The target is the molybdopterin synthase catalytic subunit from Verrucomicrobiota.

Target sequence: MSVGISVSLIDGPLERPRISFPLEGATGVIVEFFGVVRGCERGRSIVALDYEAYRAMAQKELERIAEEVGDRGLCHELVLIHRIGRVPVGEPSLYLRVSAERRGTAFRIAEEVIRRLKTDVPIWKAAVDAEADPKAAETVRESGSSRFRAPS

Starting binder sequence: SEEILRRFRRQIEELRRFLRRVERAAAPFPELKEPVRSARLWLGYLQAHLADMTRMPPGELRRPFRQMAVGIENLREQLEDIREEAEELRRRQ

The predicted pose of the binder on its target:
Amino acid sequence: MSVGISVSLIDGPLERPRISFPLEGATGVIVEFFGVVRGCERGRSIVALDYEAYRAMAQKELERIAEEVGDRGLCHELVLIHRIGRVPVGEPSLYLRVSAERRGTAFRIAEEVIRRLKTDVPIWKAAVDAEADPKAAETVRESGSSRFRAPS
Amino acid sequence: SEEILRRFRRQIEELRRFLRRVERAAAPFPELKEPVRSARLWLGYLQAHLADMTRMPPGELRRPFRQMAVGIENLREQLEDIREEAEELRRRQ
């Protein structure tokens, strides 16, 4: 059985990929995870997160993680979508779907992929504060005043 | 534009030396293994990104310059955090 792995970085709104039923007979579980932007970052109110990436490197590392974790972990399908650019509060920035024969396998794979994504993949975020003019701030936040942190 | 790339090269070299000092300070403490591994990975990303920038037309460097500046500052903070935690752990021994 071949593992269906799909990894993408997108610039627009994240929409849930459709699941087409019926599934093939060996698959007993689907786990879906949405990383949603919250309205508070480090104790401050925010209106968005700006995601940046070294795109080619981020894509390559996400594919490697998905193959190592998914293929070795016996998933049937793994779909990972991460949004780049400005993501408003309440919108998802990350989607992960893992299907497998049994739920223990699917949950374990999903948790490990998310963990490695947050520590190893060159995607980072910066808060957009409610008090700042987001449009004007976009042109002046190239240095000095950044609140960026290493991913996860 | 050559001057800015040279400055980034210097900053990355400084971070490489800082990482080596942090690695030594963190070596006795297994709980710092993962943070150090992550910092080393990010240094590699900065080095690869700089190499890519040397092959870009000058008109396409504004966003990559911003990305480099952010990445450098984030790694510096990451290393300082590890150094501080290593120092705290050493005092507890």

Every structure and binding outcome described here was predicted by computation, not measured.

## Variant 1: R37→K

R37, on helix 2 of the binder, had no contacts to assign, because the starting design could not be placed reliably on the target. Changing it to lysine was predicted to be deleterious, and the starting design remained the template. The variant had no dependable placement either, so the structures offered no explanation.

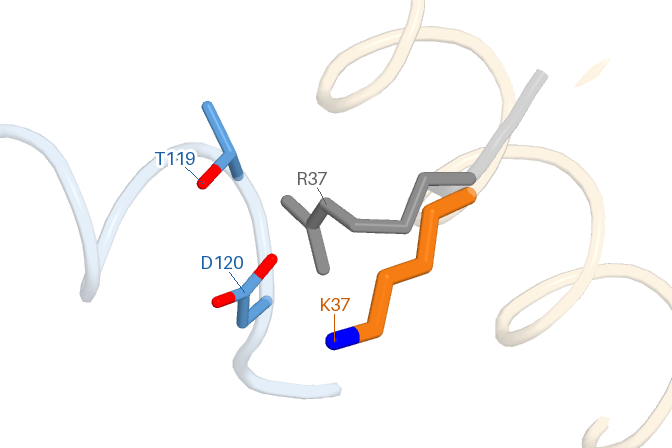
R37→K near target T119 and D120, with the old side chain in gray, the new one in orange and target residues in blue. Here and below, any dashes link polar atoms that lie close in one sampled model; some don't hold up in repeat predictions, and the text doesn't count them.

## Variant 2: W42→T and Q47→R

Two helix 2 residues changed together, neither with defined contacts in the template. The modelled interaction got much stronger, and this variant became the template. The binder now adopted a well-defined position, with T42 against target W124 and R47 finding no consistent partner. Removing a bulky tryptophan may have let the helix settle beside target W124, although neither mutation was tested alone.

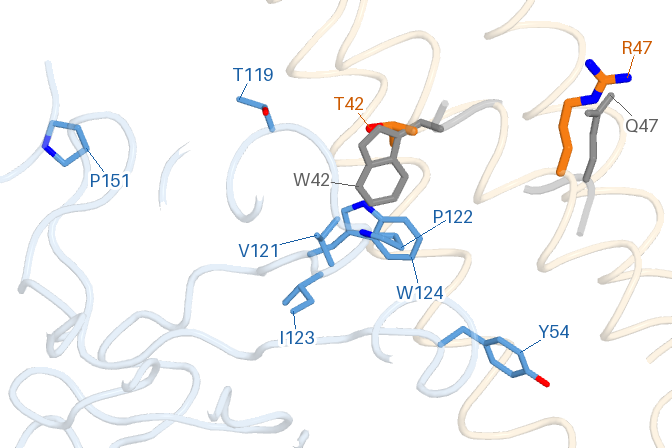
W42→T and Q47→R, shown with target residues including Y54, T119, V121, P122 and W124.

## Variant 3: Y45→V and E77→M

Binder Y45 lay against target M57, E61 and P122, and hydrogen-bonded to E61 and the backbone of D120. On helix 3, E77 leaned on target R42. The double mutation was predicted to be deleterious and was dropped.

V45 touched target M57, P122 and W124 but made neither hydrogen bond. M77 stayed against target R42, while binder V70 lost contact with target K125. Losing the tyrosine's hydroxyl and reach was a plausible cause, though this variant could not separate the two mutations.

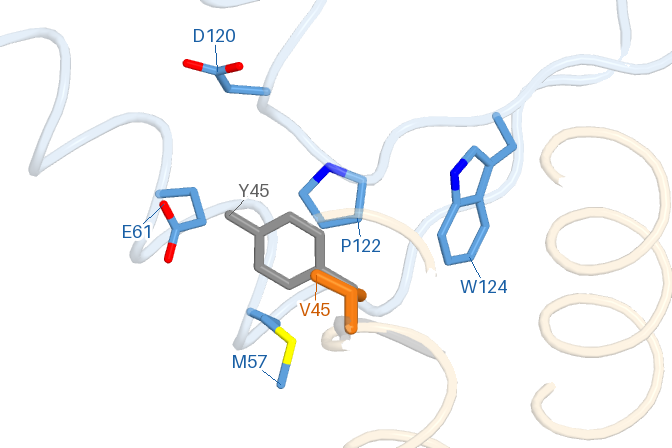
Y45→V among target M57, E61, D120, P122 and W124.

## Variant 4: D81→Y

D81, on binder helix 3, formed a salt bridge with target R42. With tyrosine there, the modelled interaction got weaker, so the template kept its aspartate. Y81 made no lasting contact with the target, suggesting that a useful charge pair had been given up with nothing in return.

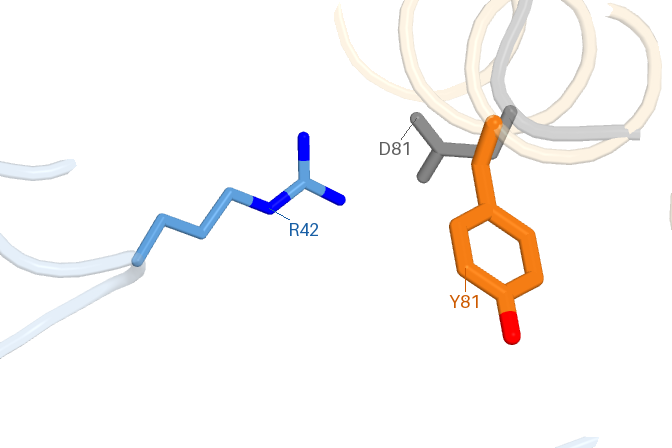
D81→Y beside target R42.

## Variant 5: V70→R

V70 of binder helix 3 sat against the target's strand residues E52, W124, K125 and A126. Arginine in its place was predicted to be strongly deleterious and was not kept. The binder no longer docked in a reliable way. A long, charged side chain was probably hard to accommodate on this closely fitted patch, even with target E52 nearby.

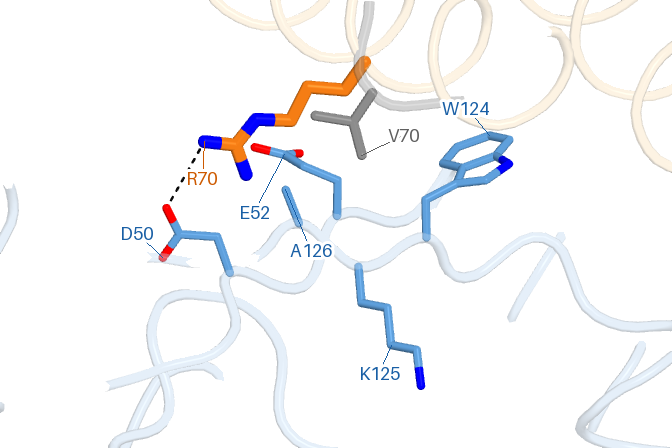
V70→R with target D50, E52, W124, K125 and A126.

## Variant 6: G71→I

The neighbouring binder residue, G71, only grazed target W124. When it became isoleucine, the modelled interaction got much weaker, and the template was unchanged. No trustworthy arrangement of the complex remained. Glycine is usually a poor helix former, but here its lack of a side chain likely left room for the target's tryptophan.

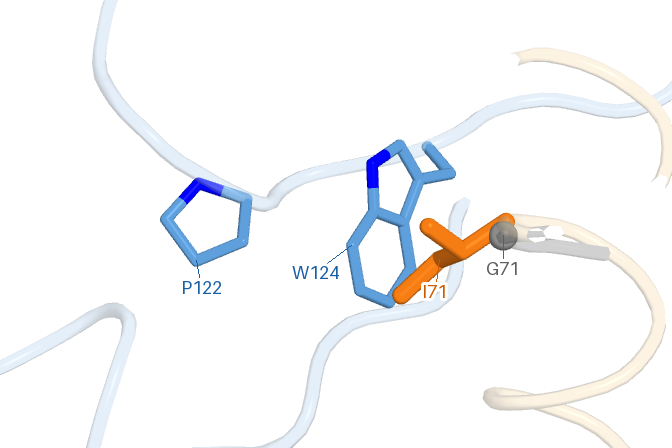
G71→I, with the variant superimposed on the template's pose, near target P122 and W124.

## Variant 7: R37→A and R63→H

Both binder arginines made salt bridges, R37 to target D120 and R63, on helix 3, to target D11 and E52. R63 also lay close to the positive charge of target R55. Replacing the two was predicted to be deleterious, and both arginines stayed.

A37 had no regular partner, and H63 just brushed target E52. The lost charge pairs probably outweighed any relief from repulsion by target R55, but the cost could not be divided between the sites.

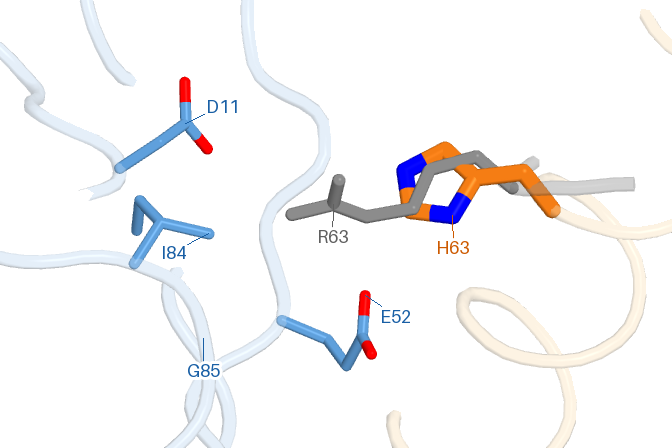
R63→H near target D11, E52, I84 and G85.

## Variant 8: R63→F and E77→Q

This variant altered binder R63, the partner of target D11 and E52, together with binder E77, which rested on target R42. The modelled interaction weakened, and neither mutation was carried forward.

Q77 still met target R42, but F63 hardly reached target E52, and binder Q67 lost its contact with that glutamate too. Both replacements of R63 were consistent with a preference for positive charge there, although each came with a second mutation.

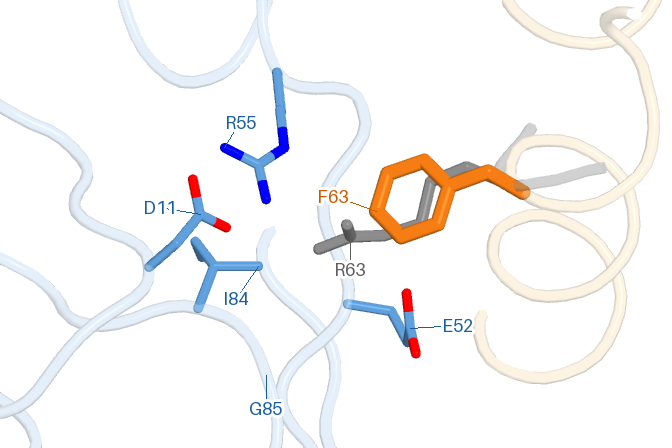
R63→F near target D11, E52, R55, I84 and G85.

## Variant 9: H49→L

H49, on binder helix 2, rested against Y54 in a target loop. Leucine at this position was predicted to be strongly beneficial, and the variant became the template. L49 kept the contact with target Y54, and binder Y45, a helical turn away, gained one with target W124. Leucine is nonpolar and favors helices, so it may have suited this aromatic surface better than a histidine that must shed water to be buried. The small change in contacts did not by itself explain so large a gain.

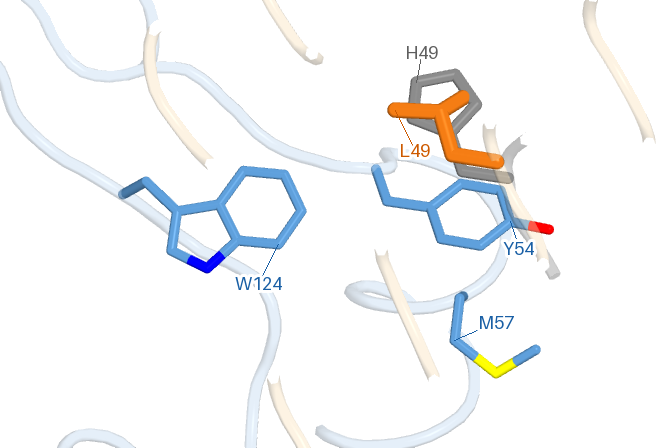
H49→L with target Y54, M57 and W124.

## Variant 10: V70→M

Methionine replaced binder V70, which touched target E52, W124, K125 and A126. The mutation was predicted to be about neutral, and valine was retained. M70 kept those partners and extended to target D50 and Y51, while binder Y45 lost its contact with target W124. The site apparently tolerated a longer side chain that was flexible and nonpolar, but the wider footprint brought no net gain.

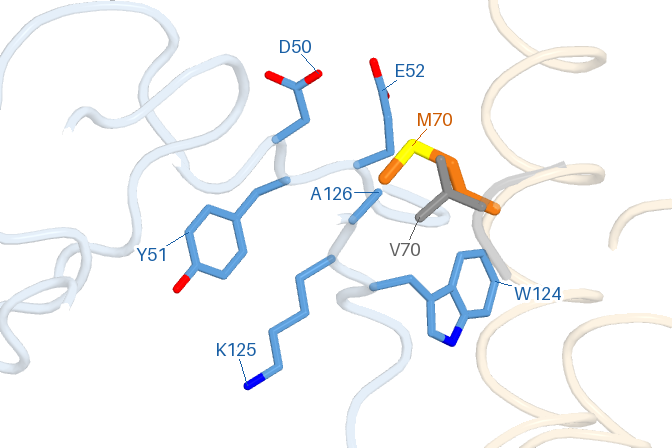
V70→M against target D50, Y51, E52, W124, K125 and A126.

## Variant 11: G71→M

Binder G71, still in glancing contact with target W124, was changed to methionine. The modelled interaction became far weaker, so glycine stayed. As with isoleucine, the binder lost its defined position. That a flexible, unbranched side chain also fared badly pointed to a simple lack of space.

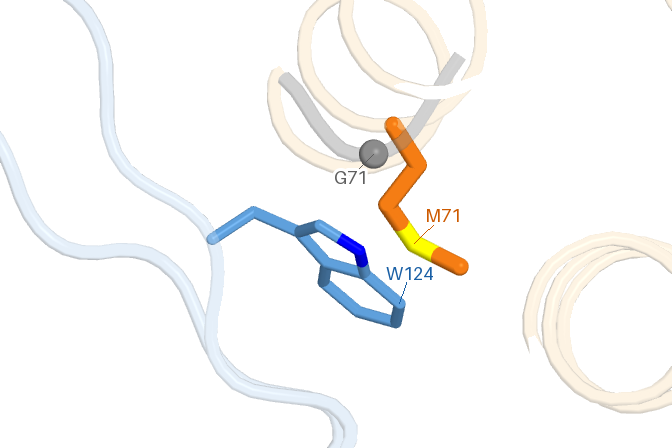
G71→M next to target W124.

## Variant 12: E77→M

In this template, binder E77 both lay along target R42 and formed a salt bridge with it. Methionine left the modelled interaction essentially unchanged and was not adopted. M77 kept the side-chain contact without the charge pair, suggesting that this salt bridge added little. It also made Y45→V the likelier source of the loss in variant 3, though the templates differed.

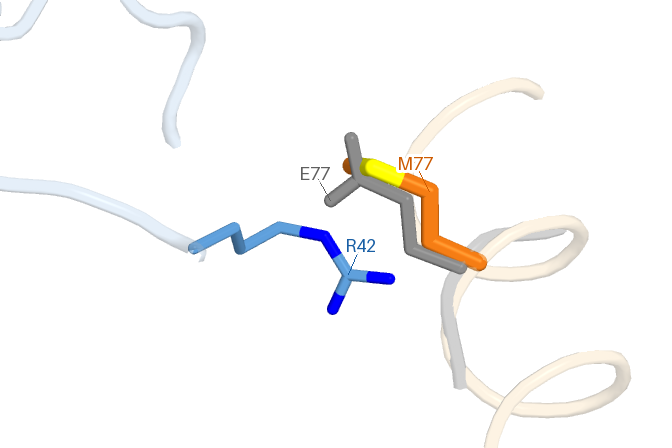
E77→M alongside target R42.

## Variant 13: T42→Q

Binder T42 by now made only marginal contact with target W124. Glutamine was predicted to be beneficial, and this variant took over as the template.

Q42 hydrogen-bonded to the backbone of target T119 and V121, and also to target W124. Nearby, binder Y45, L49 and D52 gained contacts with target V121, W124 and Y54, respectively. Binder E34 lost a salt bridge to target R115, and Y45 came away from target W124. Glutamine's longer reach, ending in an amide that both donates and accepts hydrogen bonds, probably satisfied polar groups that threonine could not.

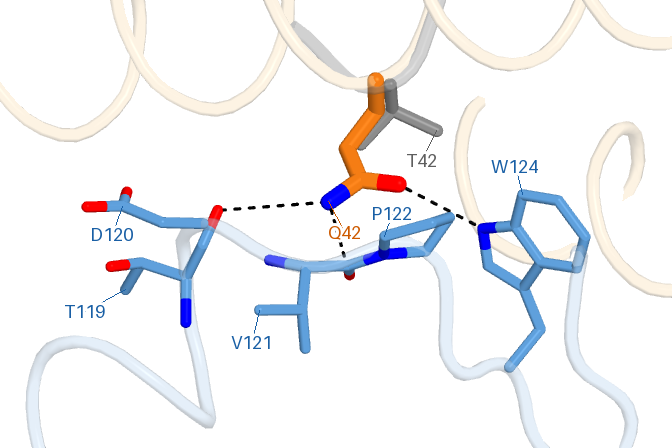
T42→Q with target T119, D120, V121, P122 and W124.

## Variant 14: G71→Y and N74→Q

On binder helix 3, G71 skimmed target W124, while N74 lay against that ring and hydrogen-bonded to the backbone of target K125. Together, the mutations were predicted to be strongly deleterious, and both were discarded. The complex could no longer be modelled with confidence. Crowding by tyrosine would fit the other substitutions of G71, so the effect of lengthening N74 remained unknown.

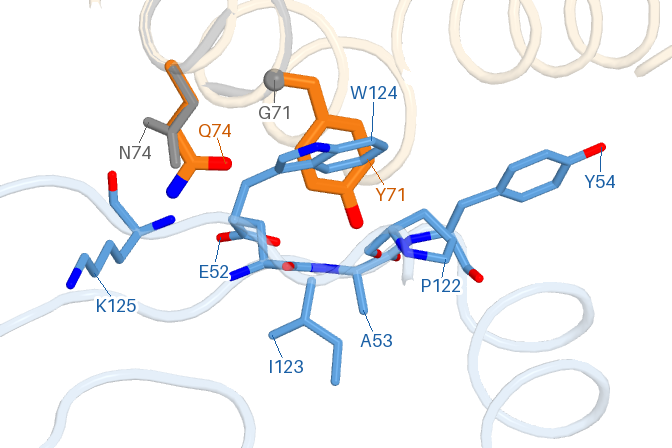
G71→Y and N74→Q, with the variant superimposed on the template's pose, near target residues including Y54, P122, W124 and K125.

## Variant 15: E77→W

Tryptophan replaced binder E77, which touched target R42 and paired with its charge. The predicted effect was neutral, leaving the template as it was. W77 also rested on target R42. As with methionine, contact along the arginine seemed able to stand in for the salt bridge.

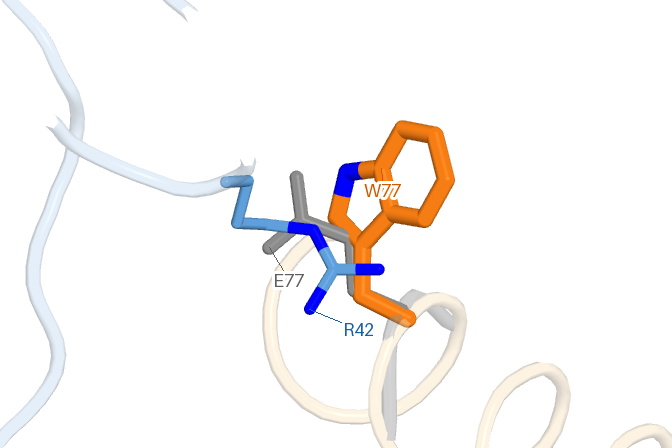
E77→W alongside target R42.

## Variant 16: E34→Y and Q42→I

On binder helix 2, E34 scarcely reached target R115, whereas Q42 hydrogen-bonded to target T119, V121 and W124. With both mutated, the modelled interaction got much weaker, and the template stood.

I42 touched target D120, V121 and W124 but offered no hydrogen bonds. Binder S38 lost its bond to the backbone of target T119, and binder Y45 lost both its backbone bond and its packing with target D120. New hydrogen bonds, from binder Y34 and S38 to target D120 and from Y45 to target E61, did not compensate. Disruption of the bonds to the target backbone was the likely cause, although E34→Y may have contributed.

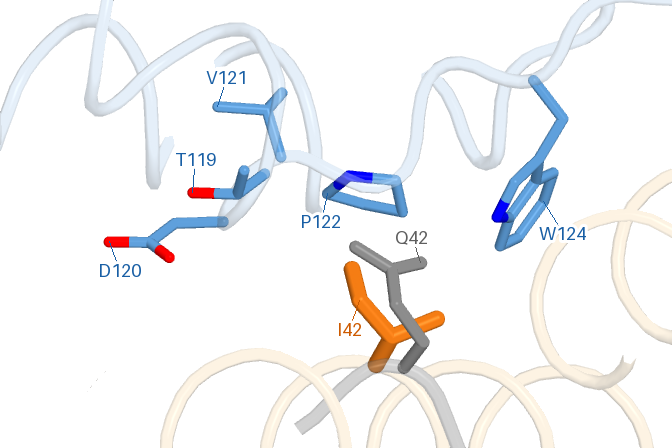
Q42→I with target T119, D120, V121, P122 and W124.

## What the predictions favor

The best design was variant 13, predicted to bind far better than the start. It carried W42→Q (by way of threonine), Q47→R and H49→L.

Final binder sequence: SEEILRRFRRQIEELRRFLRRVERAAAPFPELKEPVRSARLQLGYLRALLADMTRMPPGELRRPFRQMAVGIENLREQLEDIREEAEELRRRQ

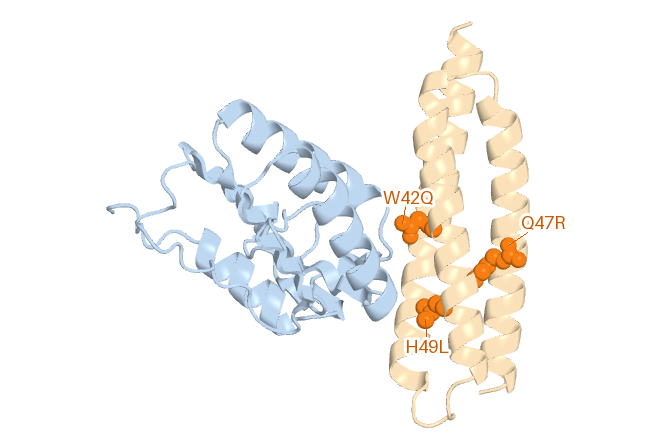
The whole final complex, with the target in pale blue, the binder in pale orange and side chains that differ from the start as orange spheres.

The predictions favor two binder helices gathered around target W124. On helix 2, they favor glutamine at 42 to bond with that tryptophan and the nearby target backbone, and leucine at 49 against target Y54 and W124. Tyrosine at 45 appears useful for covering target M57 and P122 while bonding to the backbone of D120. On helix 3, they favor a nonpolar residue such as valine or methionine at 70 and glycine at 71. Binder N74 adds a bond to the backbone of target K125, though it was never tested alone.

Around this core, the models favor complementary charges: binder D81 for target R42 and, on the evidence of paired mutations, R37 for target D120 and R63 near target D11 and E52. Binder position 77 is permissive, accepting glutamate, methionine or tryptophan. The predictions argue against added bulk at 71, arginine at 70 and loss of the acid at 81, and less directly against tryptophan or isoleucine at 42 and a small nonpolar residue at 45.